Researcher: The target is the putative transcriptional regulatory protein pdtaR from Rhodobacterales, possibly just one domain of it: MQYDPEALATALPDLRRFARALCGSQATGDAYAAATLESILAEEESAQITQSGDARRYLFTVFCAIWRSTGARVEQINNEMSGREKVMQERLTVLTPQSREALLLRLLEDFGVVDVAAIMNVSEGEARELIDIGMREIESTTRSRVLVIEDEPLIAMDISNIVETLGHEVIAVARTHAEAVEAVGNLRPDLILADIRLADGSSGIEAVDDILSVGGNSDVPVIFITAFPHRLLTGERSEPAYVITKPFEERKLKVLIDQALFFRMLPVTNV

The starting nanobody, numbered sequentially along its chain, is: EVQLVESGGGVVQPGGSLRLSCVASRIIDDSYIMAWYRQTPGNQRDWLATILESGVPLYADSVKGRFTVSRDNAKNTVYLQMNSLRPEDTALYYCRDLDYNYWGQGTLVTVSS

A model of the two together, with the target as the first chain:
């Protein structure tokens, strides 16, 4: 078997989500997804996935090839579209089809740059450039407000510099539970970056919980930056929560920030 | 809320046929991706087949050629036609909505002489 049919089947919900975002409508996205699976099945005896564990990548590769070969069309935003989907589509409208494709593969579908390049049939350098261009164009229209909860001054400075390099605003740096709650006050952050353990022995987890319990804040994404990732093995929160371990790579934190803010704009399609 | 209700299970002799149905109890605009699984005691659920709203199917190698998945979107119903049944097909059969990750309660199929 050159491809794993169960892996293909498991990836179909992801493809559907991607197709809707890329094409600008559910109906058009679904039509492309069906055509993709039909194409794979029609070529079953000659279709080959030559890379280990890559049925998902193969599925997306065929989808994107079909979409590009038929003109890379994106449905126009209409007055009947509403909510987070309209916001997302409005932000994506400024992108070229290639930057749109690359950005969604990287941020929505969490493909690494190597995989994005393979799916798009471009070099890794070109894939990285398309993603960077896409993010810069989206960021030029929005400046997100970020709360940093971190008691170590140099780490807090590093985090703040990363946030500002991405074009966002650090609205406060809080060193304790009490400072974090006070800093939010009347302000609504778009993203919270929090350490689990704070200088006064207080819990960053509890500070975040208190902030999220205030009306209007329950959907704010959180990235925990911690040396103690095991302490986050709790039940489901009103999500998303992301984790990065200390010491962290600047590049990895940038991706998590981009993903957290990007996912905030997506329609909820789970359960 | 969506509830998935499987039916059509029962006892059948080897070589026989059985048709399972899965009905969504609430109309929402469609479960686009539907699938069938089965489970024997002490084992994980095995994927058997998936079908898109368009009718395009995908099968596990173990059942390809013997099982056919189909759907009637007007009735919010997905079917699994099982032919040439073998004793190893004895299992609890589930349908699943992959878009919302809902599972039915299962219908028992017993293939015995």
């Amino acid at each position: 078997m050159q491809y794993d049919p169960e892996a293909l089947a498991t990836a179909l919900p992801d493809l559907r989500r991607f197709a809707r975002a890329l094409c600008g409508s559910q109906a058009t996205g679904d039509a492309y997804a069906a055509a993709t699976l039909e194409s794979i099945l029609a070529e079953e005896e000659s279709a080959q996935i030559t890379q280990s564990g890559d049925a998902r990548r193969y599925l997306f590769t065929v989808f994107c090839a079909i979409w590009r070969s038929t003109g890379a069309r994106v449905e126009q935003i209409n007055n009947e579209m509403s909510g987070r989907e309209k916001v997302m589509q409005e932000r994506l409208t400024v992108l070229t089809p290639q930057s749109r494709e690359a950005l969604l593969l990287r941020l929505l579908e969490d493909f690494g740059v190597v995989d994005v390049a393979a799916i798009m049939n471009v070099s890794e350098g070109e894939a990285r450039e398309l993603i960077d261009i896409g993010m810069r164009e989206i960021e030029s229209t929005t400046r997100s407000r970020v709360l940093v909860i971190e008691d170590e001054p140099l780490i807090a400075m590093d985090i703040s510099n990363i946030v500002e390099t991405l074009g966002h605003e650090v609205i406060a740096v809080a060193r304790t539970h009490a400072e974090a709650v006070e800093a939010v006050g009347n302000l609504r952050p778009d993203l919270i970056l929090a350490d689990i353990r704070l200088a006064d022995g207080s819990s960053g987890i509890e500070a975040v919980d208190d902030i999220l319990s205030v009306g209007g804040n329950s959907d704010v994404p959180v990235i925990f930056i911690t040396a103690f990732p095991h302490r986050l093995l709790t039940g489901e929160r009103s999500e998303p929560a992301y984790v990065i371990t200390k010491p962290f790579e600047e590049r990895k934190l940038k991706v998590l920030i981009d993903q957290a803010l990007f996912f905030r704009m997506l329609p909820v399609t789970n359960v | 809320e969506v509830q998935l209700v499987e039916s059509g299970g029962g006892v059948v002799q080897p070589g026989g046929s059985l048709r399972l149905s899965c009905v969504a109890s609430r109309i929402i605009d469609d479960s686009y991706i539907m699938a069938w699984y089965r489970q024997t005691p002490g084992n994980q659920r095995d994927w058997l087949a998936t079908i898109l709203e368009s009718g395009v199917p995908l099968y596990a190698d173990s059942v390809k050629g013997r099982f056919t998945v189909s759907r009637d979107n007007a009735k919010n119903t997905v079917y699994l036609q099982m032919n040439s049944l073998r004793p190893e097909d004895t299992a609890l059969y589930y349908c699943r909505d992959l878009d919302y990750n809902y599972w039915g309660q299962g219908t028992l199929v017993t293939v015995s002489s």

How does it sit?

Modeller: Every structure and outcome here is a computer prediction, with nothing measured. The nanobody lies against a largely helical surface. In CDR1, Tyr32 packs on target Arg16 and Asp30, and Ile33 on target Leu12 and Pro13. Framework Trp47 covers target Pro5, Glu6 and Ala9. In CDR2, Leu52, Val56 and Leu58 meet mostly nonpolar target side chains, while CDR3's Asp99 forms a salt bridge with target Arg16. Each candidate is compared with the baseline, the best design so far.

Researcher: What about Y32L, L52S and Y100S together?

Modeller: Besides packing, Tyr32 hydrogen-bonds to the backbone of target Asp30. Leu52 rests on target Ala34 and Leu37, and CDR3's Tyr100 grazes target Asn270 and Val271. The calculation strongly disfavors this candidate, and no reliable pose emerges. Losing a hydrogen bond and nonpolar bulk could both contribute.

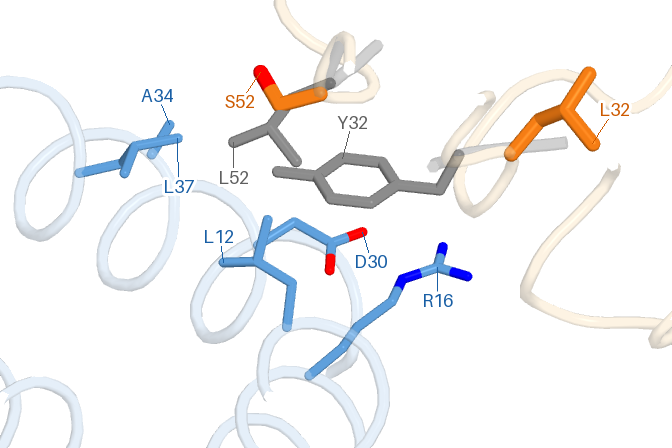
L52S and Y32L overlaid on the baseline pose near target Arg16, Asp30, Ala34 and Leu37, with old side chains gray, new ones orange and target residues blue. Only one of the repeated predictions is pictured each time, with dashes for its possible hydrogen bonds; a bond that most other predictions lack is treated as absent in the text.

Researcher: And T50N, V56I and Y102F?

Modeller: In CDR2, Thr50 brushes target Ala9 and Leu12, and Val56 packs on target Leu37 and Glu38. CDR3's Tyr102 has no lasting contact. The set is disfavored. Ile56 additionally reaches target Ala34, but binder Leu98 loses its packing on target Pro13. The interface may shift, though no single swap can be blamed.

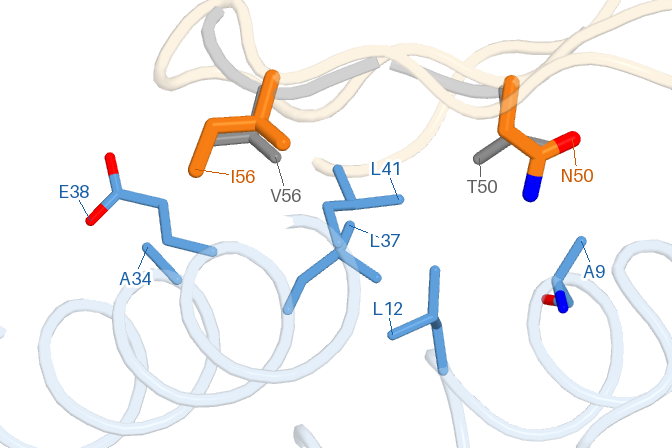
V56I and T50N beside target Ala9, Leu12, Ala34, Leu37 and Glu38.

Researcher: What does D99K do?

Modeller: It replaces the acid paired with target Arg16, and is heavily disfavored. The binder has no dependable placement, probably because two positive charges now meet where opposite charges attracted.

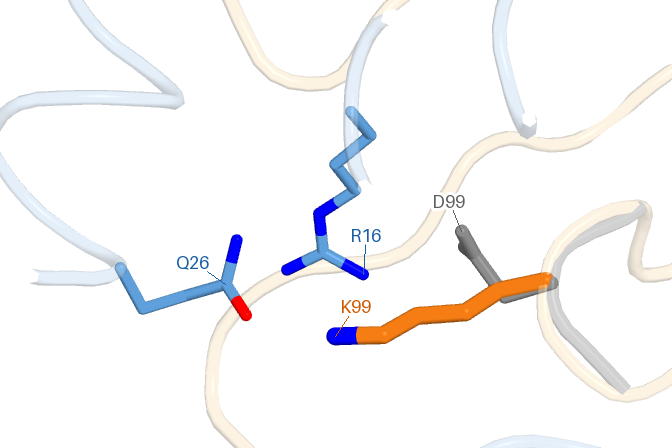
D99K overlaid on the baseline pose near target Arg16 and Gln26.

Researcher: And D99W, at that same salt bridge?

Modeller: Also strongly disfavored, with the pose uncertain. Tryptophan is bulky but uncharged, so repulsion cannot explain both results. Losing aspartate's pairing with target Arg16 is the likely common cause.

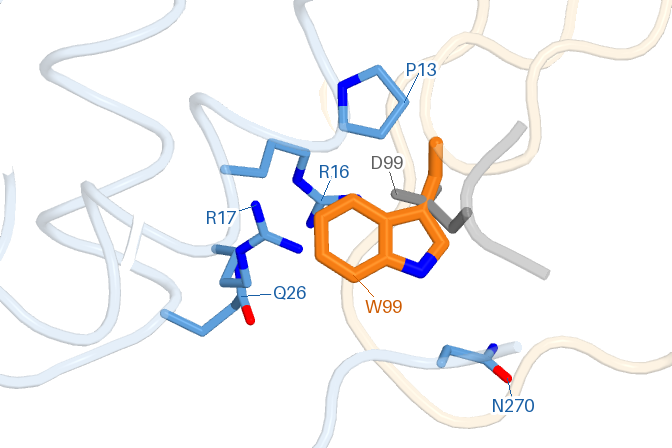
D99W near target Pro13, Arg16 and Arg17.

Researcher: How does I33Y fare?

Modeller: Ile33 sits on target Leu12 and Pro13, and the calculation disfavors the swap. Tyr33 keeps target Leu12 but trades Pro13 for Arg16, and binder Leu98 also leaves that proline. The ring may fit this nonpolar patch less well than a compact, branched chain.

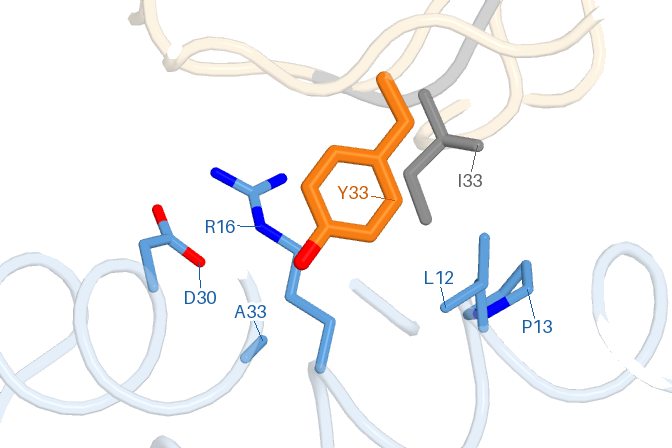
I33Y beside target Leu12, Pro13 and Arg16.

Researcher: What about T50V, L58F and Y102K?

Modeller: Thr50 lightly touches target Ala9 and Leu12, Leu58 packs on target Pro5, Leu8 and Ala9, and Tyr102 makes no steady contact. This candidate is disfavored by a wide margin and lacks a trustworthy pose. Phenylalanine might crowd the helix, but its effect isn't isolated.

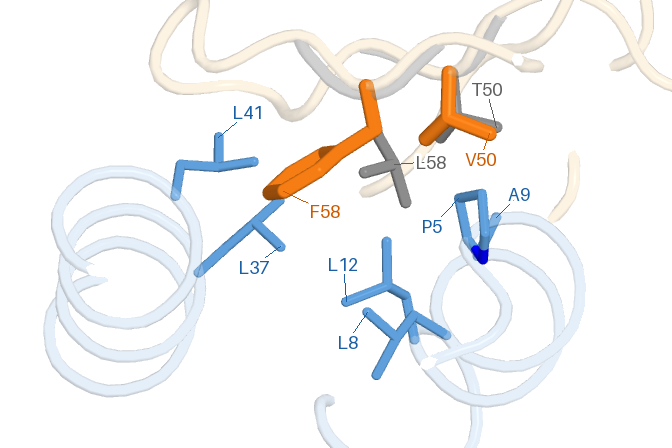
L58F and T50V overlaid on the baseline pose near target Pro5, Leu8, Ala9 and Leu12.

Researcher: Suppose L58F comes with I33F and S54F?

Modeller: Along with Leu58, that replaces Ile33, on target Leu12 and Pro13, and CDR2's Ser54, which skims target Ala34. It is strongly disfavored, and the placement is unresolved. Three new rings may be more than the surface accommodates.

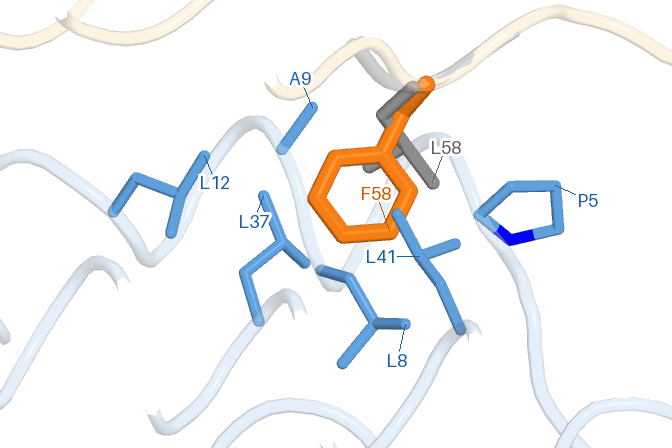
L58F overlaid on the baseline pose near target Pro5, Leu8, Ala9 and Leu37.

Researcher: And L58F with L98G and Y100F?

Modeller: Here the other positions are in CDR3: Leu98 packs on target Pro13, and Tyr100 grazes target Asn270 and Val271. Again the calculation strongly disfavors the candidate, giving no clear pose. L58F is a recurring suspect, though glycine also removes packing and may loosen the loop.

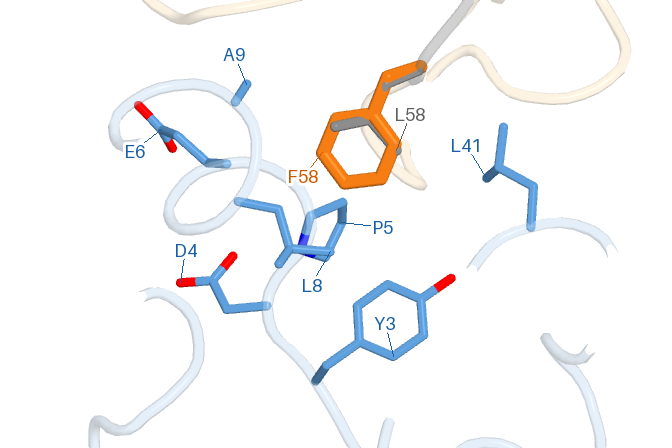
L58F overlaid on the baseline pose near target Pro5, Glu6, Leu8 and Ala9.

Researcher: How about L58G, Y59H and D99E?

Modeller: Leu58 covers target Pro5, Leu8 and Ala9, neighboring Tyr59 brushes that proline, and Asp99 pairs with target Arg16. The combination is heavily disfavored, without a credible pose. Glutamate keeps the charge, so its extra length or the missing leucine could be responsible.

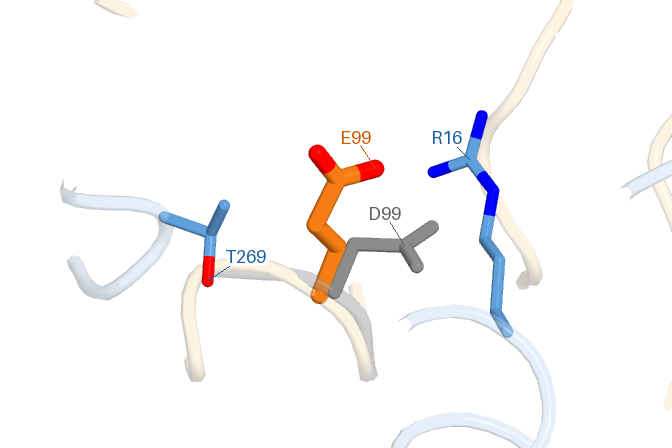
D99E overlaid on the baseline pose near target Arg16 and Thr269.

Researcher: What happens with L98M?

Modeller: Leu98 rests on target Pro13. This swap is favored by the calculation and enters the baseline. Met98 only lightly touches target Ala9, Thr10 and Pro13, while binder Leu58 gains packing on target Leu37. Flexible methionine may let the binder settle better, so tight packing on that proline from position 98 seems dispensable.

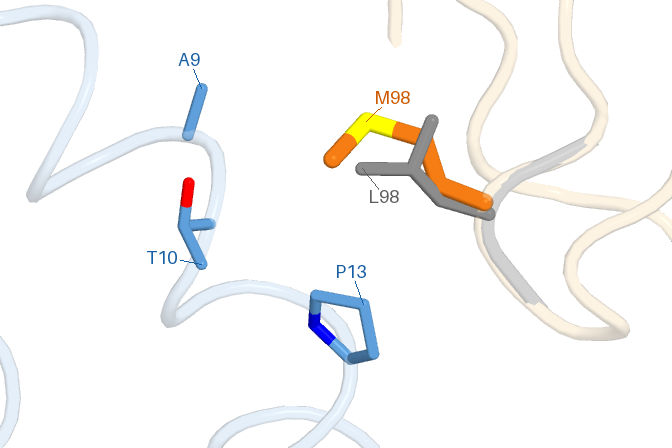
L98M beside target Ala9, Thr10 and Pro13.

Researcher: Then L58M, Y100D and N101D?

Modeller: Leu58 now meets target Met1, Pro5, Leu8, Ala9 and Leu37. Tyr100 packs on target Val271, and Asn101 has no stable partner. The result is about level, so the baseline stays. Met58 keeps all but the Met1 contact, and neither aspartate holds onto the target. A flexible nonpolar chain seems able to stand in for leucine.

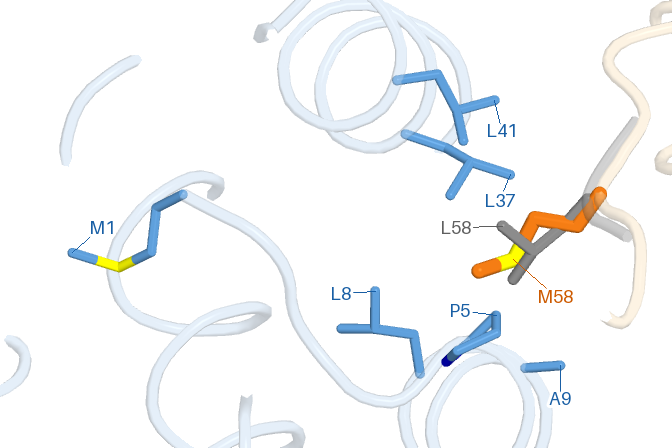
L58M among target Pro5, Leu8, Ala9 and Leu37.

Researcher: What of D30E, S54D and Y59F?

Modeller: The binder's own Asp30, in CDR1, just reaches target Arg16, while Ser54 skims target Ala34 and Tyr59 target Pro5. The calculation strongly disfavors the trio and finds no reliable pose. Such light contacts don't explain so large a drop.

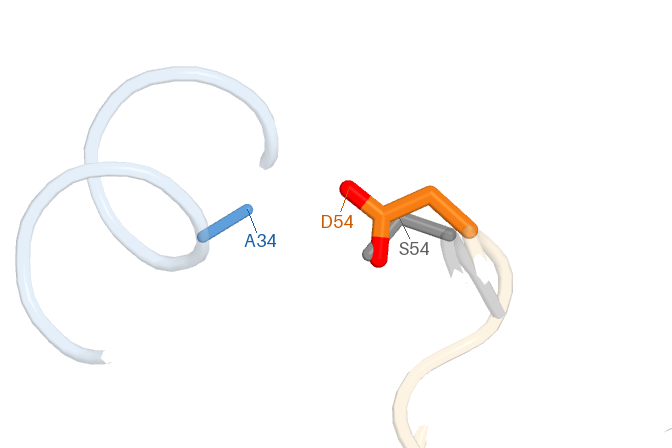
S54D beside target Ala34.

Researcher: And I33T alone?

Modeller: That changes the residue on target Leu12 and Pro13, and is strongly disfavored, leaving the pose undetermined. Threonine is branched like isoleucine but smaller and polar. Taken with tyrosine, it suggests this patch needs both the right shape and a nonpolar surface.

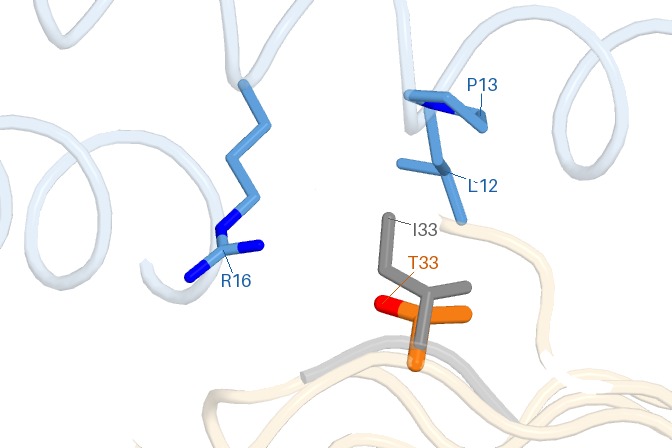
I33T overlaid on the baseline pose near target Leu12, Pro13 and Arg16.

Researcher: How do S54T, P57A and Y100N fare?

Modeller: Ser54 grazes target Ala34, CDR2's Pro57 brushes target Leu37 and Leu41, and Tyr100 lies on target Val271. The calculation favors this candidate, and all three swaps join the baseline. Thr54, Ala57 and Asn100 only lightly touch target Ala34, Leu41 and Asn270, respectively. Removing proline might relax CDR2, but the contacts neither explain the gain nor single out a swap.

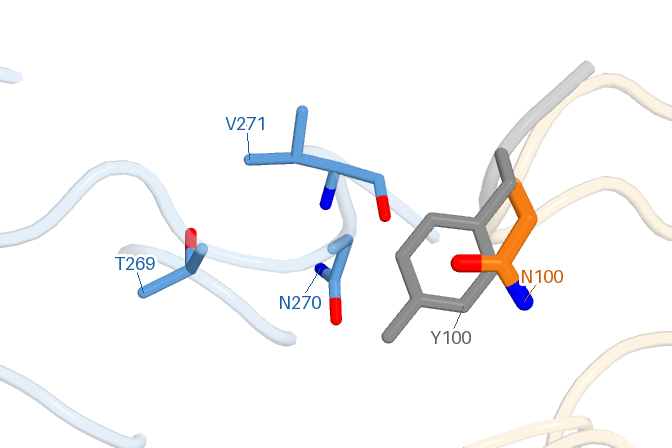
Y100N near target Thr269, Asn270 and Val271.

Researcher: What about Y32H, L58W and N100D?

Modeller: Tyr32 holds target Arg16 and Asp30, Leu58 packs on target Leu8, Ala9, Leu37 and Leu41, and Asn100 brushes target Asn270. This set is strongly disfavored. Trp58 packs broadly and hydrogen-bonds to the backbone of target Pro5, but His32 and Asp100 have no steady contacts. Binder Asp99 loses target Arg16, which instead meets binder Glu53 and the backbone of Ser31. That glutamate also lies near target Asp30, a like charge. The rearrangement probably costs more than tryptophan adds.

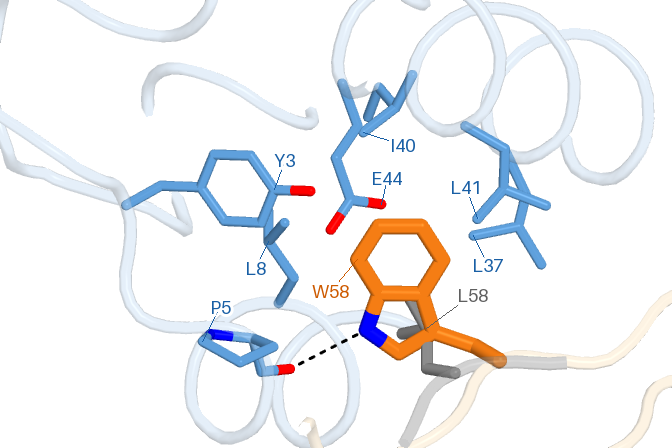
L58W among target Pro5, Leu8, Leu37, Ile40 and Leu41.

Researcher: Which design comes out best?

Modeller: The one carrying L98M, S54T, P57A and Y100N, which is strongly favored over the start and has a confidently predicted interface: EVQLVESGGGVVQPGGSLRLSCVASRIIDDSYIMAWYRQTPGNQRDWLATILETGVALYADSVKGRFTVSRDNAKNTVYLQMNSLRPEDTALYYCRDMDNNYWGQGTLVTVSS

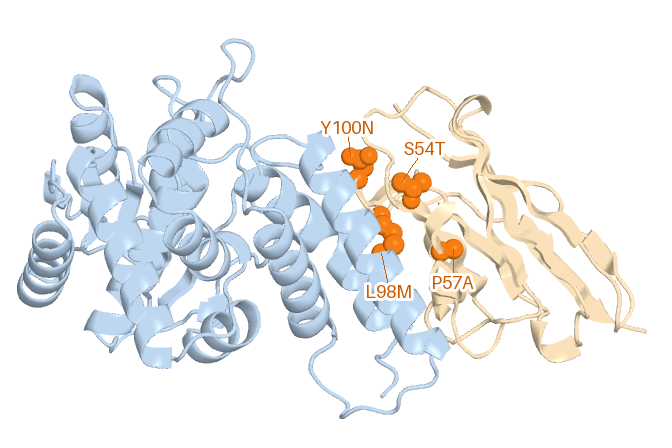
The final complex, with the target pale blue, the binder pale orange and side chains that differ from the start as orange spheres.

Researcher: What does this target want from a binder?

Modeller: The predictions favor acids around target Arg16, which forms salt bridges with binder Asp99 and Asp30 in the final design. Tyr32 packs alongside and hydrogen-bonds to the target backbone. They also favor nonpolar cover for the helices: Ile33 on target Leu12 and Pro13, Trp47 over Pro5, Glu6 and Ala9, Leu52 and Val56 around target Leu37, and leucine, or perhaps methionine, at binder position 58. Methionine is preferred to leucine at 98, and position 100 needs no ring.

They argue against lysine or tryptophan at 99, and tyrosine or threonine at 33. Aromatics at 58 and replacements for Tyr32 also look risky, although those appear only alongside other swaps.